Designing a minibinder against a GntR family transcriptional regulator

The starting design was a 72-residue minibinder that lay strand against strand with its target, a GntR family transcriptional regulator.

Target: MVRKAAKAAEVGRSKAHMVAATIEHEILTGRLPFGQQLESESELVERFAVSRNTVRKGLDLLTNGGLITRKGGIGSFVTFNGRAIDGSLGWNTALERAGGNVHTRLLQIAIVEDKALARELKLDTSAFVAIDRMRLIDKDALCISLERSRLPFNDELAALPLEGLVGGSLNRTLIEHGMVPHHGEQWAEVVALEAPDARLLKRRTGTSFLRSRRLTRDRDDRIIEYVVSLLDPAHFALHLEF

Starting design: MSKAKLFVYYKEDGKPKVLILDMDKNDPDTRTYIFKYYVNEKGEPMLIVKDAKGKELLKAPTDGSYYRFLEL

All structures and outcomes here were computed by a prediction model, and none was measured in an experiment.

The binder's third strand and the preceding loop formed a ladder of backbone hydrogen bonds, pairing R31, Y33, F35 and Y37 with target V190, A188, Q186 and G184. Its sixth strand ran beside target L238 to L240, while its first two strands rested against target residues including A21 and H25. Each round altered the best design so far and was judged against it.

Round 1. In K11E + K25I, binder K11 had no stable target contact, whereas loop residue K25 had leaned on target V190 and hydrogen-bonded to S208. The pair came out ahead in the prediction and was carried forward. E11 stayed free of the target, and I25 covered target V190, V191 and A192. A branched hydrocarbon plausibly suited this nonpolar patch, although neither change was tested alone.

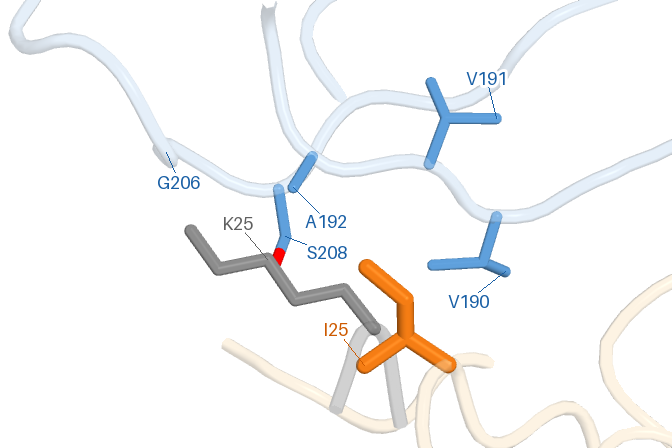
K25I beside target V190, V191, A192 and S208, with the old side chain gray, the new one orange and target residues blue. These views use one predicted model apiece and draw its polar contacts as dashes; the text follows the consensus of the predictions, so the two can differ.

Round 2. L19V shortened a second-strand residue that by then had no lasting contact with the target. The modelled interaction got weaker. V19 only grazed target A5 and A8, which did not explain the loss.

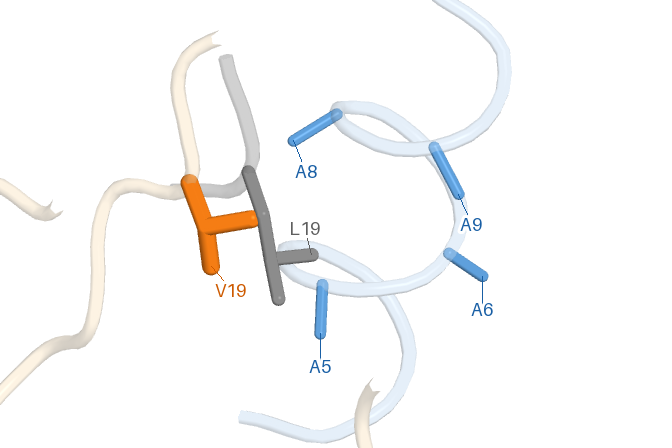
L19V near target A5, A6, A8 and A9.

Round 3. F7H replaced a first-strand phenylalanine that sat off the interface. The change was predicted to be deleterious. H7 also found no partner, but binder T32 lost its packing against target W187. The more polar ring may have disturbed the binder's own sheet.

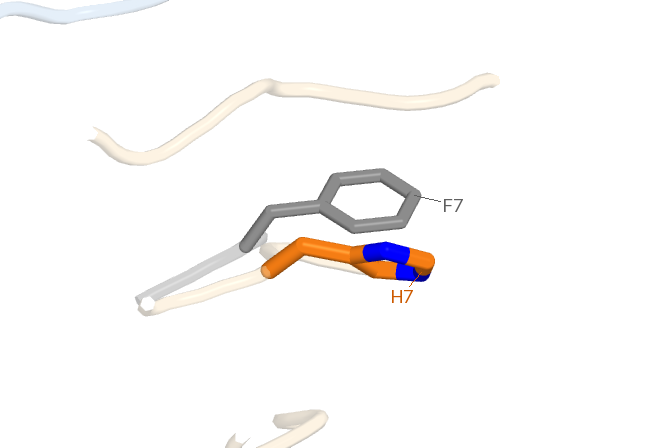
F7H, with the old binder overlaid on the new pose and no target residue near enough to draw.

Round 4. F35Y added a hydroxyl to a third-strand ring that had nestled against target Q186, A188 and L240. The calculation disfavored it. Y35 kept the backbone bond to target Q186 but left A188, and binder Y37 lost its hydrogen bond to target T216. The site probably had little room for a polar tip.

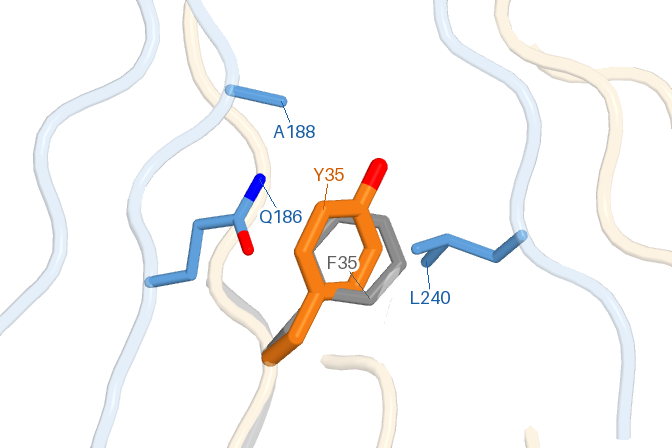
F35Y with target Q186, A188 and L240, the old binder overlaid on the new pose.

Round 5. V39A + Y66F altered a third-strand valine that had brushed target H182 and a sixth-strand tyrosine that had rested on target H239. This design was inferior by the score. A39 made no persistent contact, and F66 only skimmed target Q186 and L240. Either the smaller side chain or the missing hydroxyl could have been responsible.

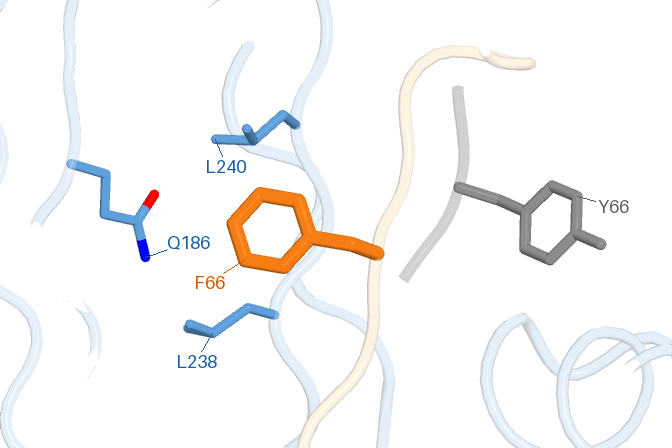
Y66F with target Q186, L238 and L240, the old binder superimposed on the new pose.

Round 6. Y66S removed the ring that had lain against target H239. It came out behind in the prediction. S66 still reached H239, suggesting that a hydroxyl on a short side chain could not stand in for tyrosine's broad surface.

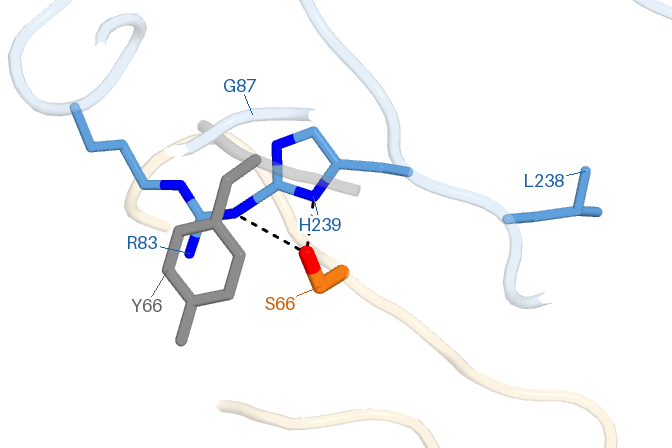
Y66S with target R83, G87, L238 and H239, the old binder overlaid on the new pose.

Round 7. E12D shortened an acidic first-strand residue with no regular target partner. The result was a weaker modelled interaction. D12 had no partner either, so the contacts offered no explanation.

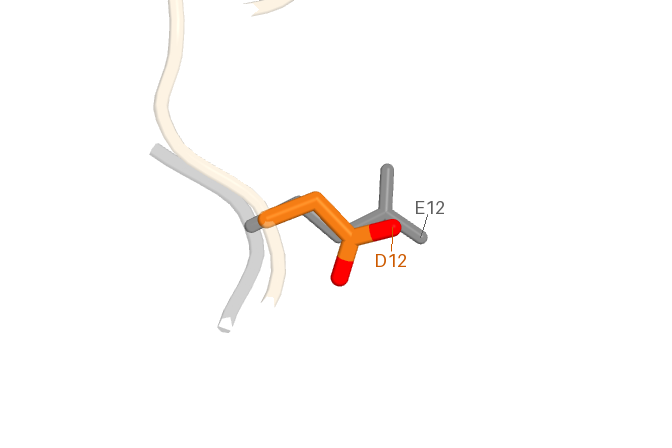
E12D, with the old binder superimposed on the new pose and no target residue within drawing range.

Round 8. L58F enlarged a fifth-strand residue that had not engaged the target. The prediction put it far behind. F58 met target F242 and the binder's first strand gained contacts nearby, but binder T32 lost its packing on target W187 and its hydrogen bond to E189. The new contacts may have come at the expense of the third strand's seating.

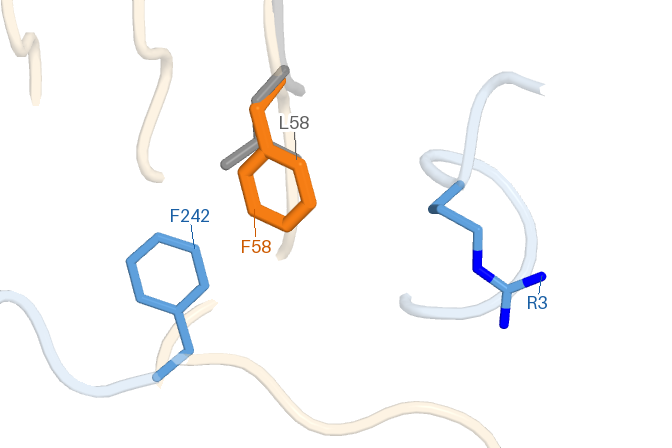
L58F with target R3 and F242, the old binder overlaid on the new pose.

Round 9. In Y9A + K36L, first-strand Y9 had no stable target contact at this stage, while third-strand K36 had formed a salt bridge with target E185. The pair was disfavored by the calculation. A9 remained unengaged, and L36 touched E185 without pairing its charge. The lost salt bridge was a likely cost, though Y9A may have contributed.

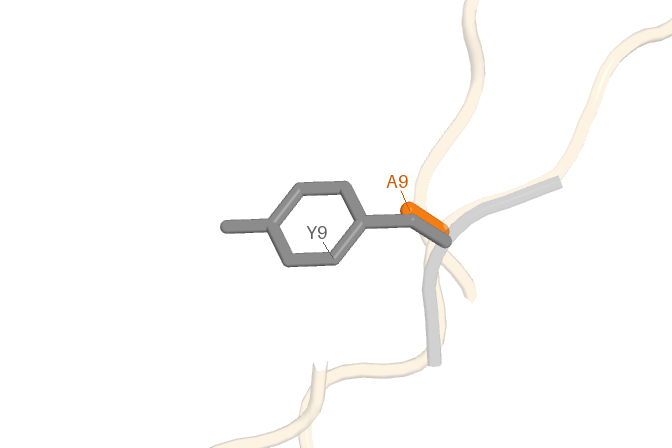
Y9A, with the old binder overlaid on the new pose and no target residue close enough to show.

Round 10. Y37H replaced a third-strand tyrosine that had spanned target H183, G184, E185 and F242 and hydrogen-bonded to T216. The variant was inferior by the score. H37 retained only the packing on H183 and the backbone bond to G184. Its smaller ring apparently could not fill the site, and new backbone bonds elsewhere did not compensate.

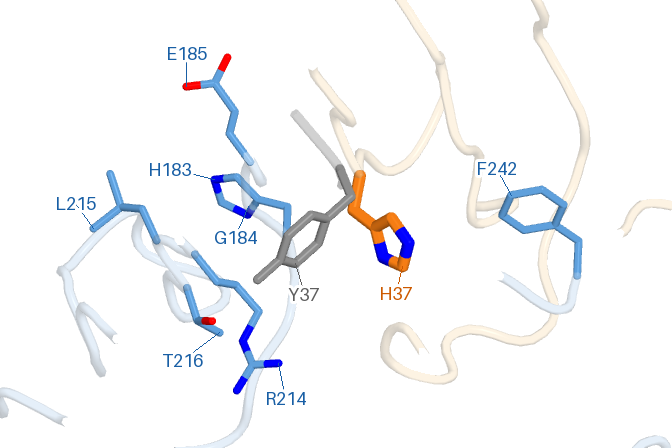
Y37H among target H183, G184, E185, T216 and F242.

Round 11. P45N exchanged a fourth-strand proline that had sat against target F242. The modelled interaction weakened. N45 made no lasting contact, so the short polar side chain probably gave up useful packing.

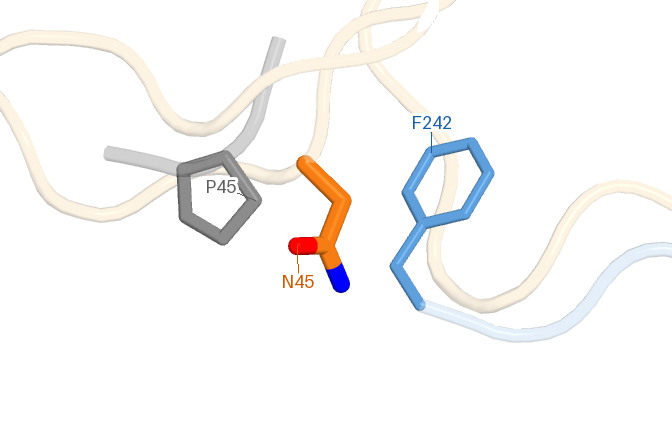
P45N beside target F242.

Round 12. F69N replaced a sixth-strand ring that had lightly touched target F236 and A237. It was predicted to be strongly deleterious. N69 had no stable partner, and binder T32 came away from target W187. The ring's faint contacts hardly explained so large an effect; it may have helped position its strand.

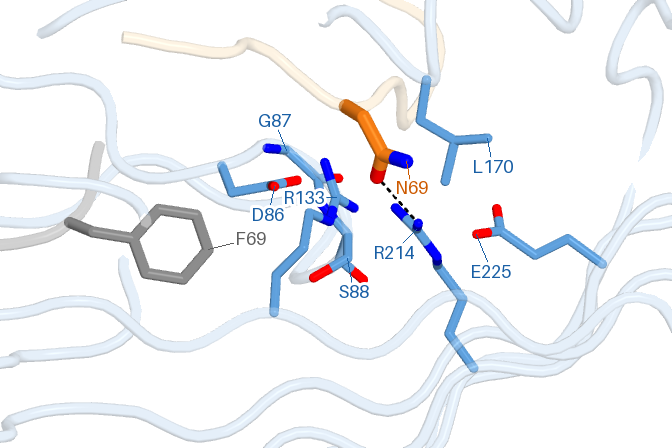
F69N with target D86, G87, S88 and R214, the old binder superimposed on the new pose.

Round 13. P45R put arginine in place of the proline resting on target F242. This design was superior by the score and became the best design so far. R45 kept the F242 contact, binder S65 gained a backbone bond to target L240, and binder Y9 and Y66 met target A21 and H25, respectively. Unlike asparagine, arginine has a long aliphatic stem, which plausibly preserved packing as the pose adjusted.

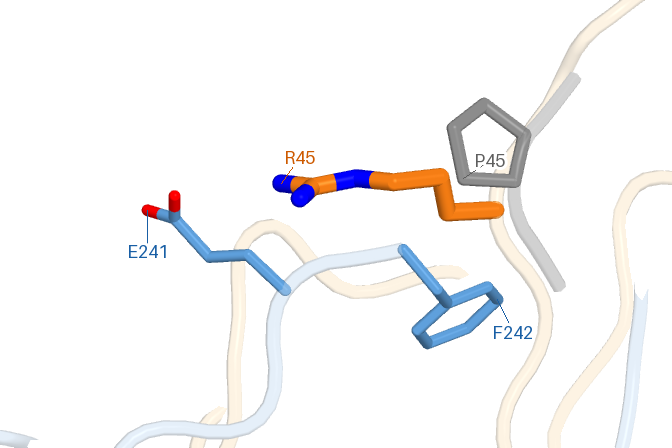
P45R beside target E241 and F242.

Round 14. In L6I + Y66R, first-strand L6 had grazed target A188, while Y66 had contacted target H25, L28, T29 and L238 and both packed against and hydrogen-bonded to H239. The pair came out behind in the prediction. The binder took a different pose, with I6 against target L238 and R66 merely brushing D86 and H239. Losing the tyrosine's contacts was a plausible cause, but the changes were not separated.

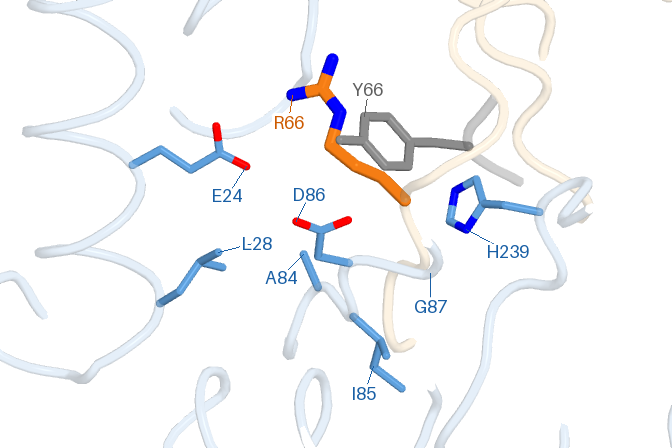
Y66R near target E24, L28, D86 and H239.

Round 15. Y66L placed leucine where tyrosine had bridged the target's H25 region and H239. The modelled interaction got much weaker. L66 touched only target L240, and binder R68 and F69 lost their packing on target E24 and V190, respectively. Hydrophobicity alone seemed insufficient here.

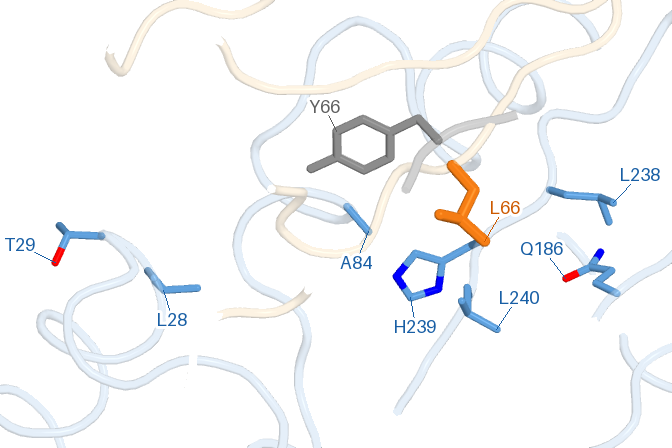
Y66L with target L28, T29, H239 and L240.

Round 16. R68V replaced a sixth-strand arginine that had lain against target E24 and A237 and hydrogen-bonded to the backbone of G65. The calculation strongly favored the change, and it was kept. V68 formed a backbone bond with target L238, as did binder G64 with target F242. Binder S65 met target E241 and Y66 hydrogen-bonded to target Q186, while first-strand contacts with target H17 and A21 disappeared. Valine prefers extended conformations and probably helped the sixth strand pair along the target's end.

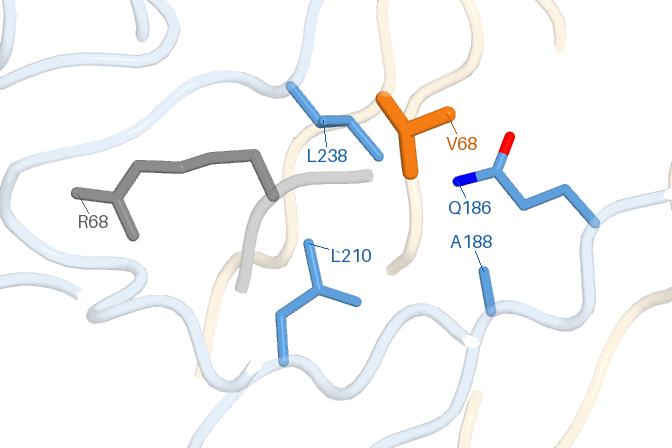
R68V with target Q186, A188, L210 and L238, the old binder overlaid on the new pose.

Round 17. Y66T replaced a tyrosine that now lay on target L240 and F242, hydrogen-bonded to Q186 and paired with the L240 backbone. The design was far inferior by the score. T66 held on to L240 but lost Q186 and F242, and the bond between binder G64 and target F242 broke. Threonine suits strands, but it apparently lacked the necessary reach.

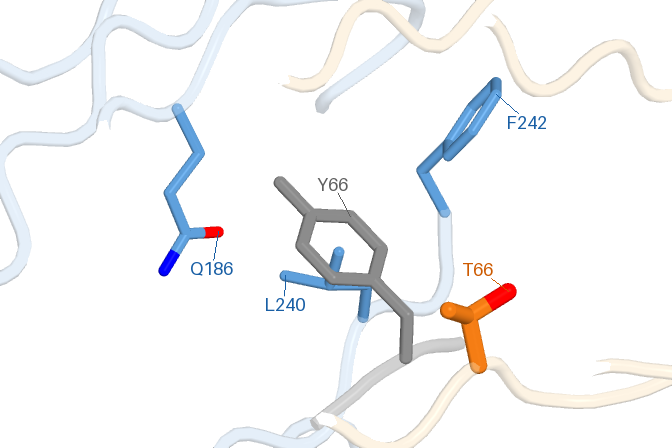
Y66T beside target Q186, L240 and F242.

The best design overall came from round 16 and carried K11E + K25I + P45R + R68V. It came out far ahead of the start in the prediction, with a confidently modelled interface.

Final design: MSKAKLFVYYEEDGKPKVLILDMDINDPDTRTYIFKYYVNEKGERMLIVKDAKGKELLKAPTDGSYYVFLEL

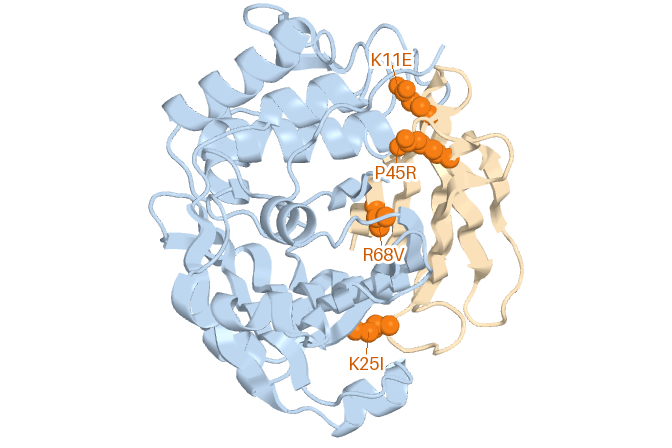
The final complex, with the target pale blue, the binder pale orange and side chains that differ from the start as orange spheres.

The predictions favored a binder that paired with two target strands. Binder residues 31 to 37 followed target V190 back to G184, and binder G64, Y66 and V68 paired with target F242, L240 and L238. Along the first stretch, the preferred side chains were phenylalanine at 35, against target Q186 and A188, and a full-sized tyrosine at 37. Along the second, they were strand-forming valine at 68 and tyrosine at 66, which offered both a ring and a hydroxyl. Arginine was favored at 45, where it finally packed on target F242 and hydrogen-bonded to its backbone. A nonpolar residue at 25 appeared to suit target V190 to A192, although it was tested only with K11E.

The calculations argued against replacing binder Y66, making F7, F35 or F69 more polar, shrinking Y37, placing asparagine at 45 or enlarging L58. Because the pose moved in every round, even positions without target contacts could not be assumed free to vary.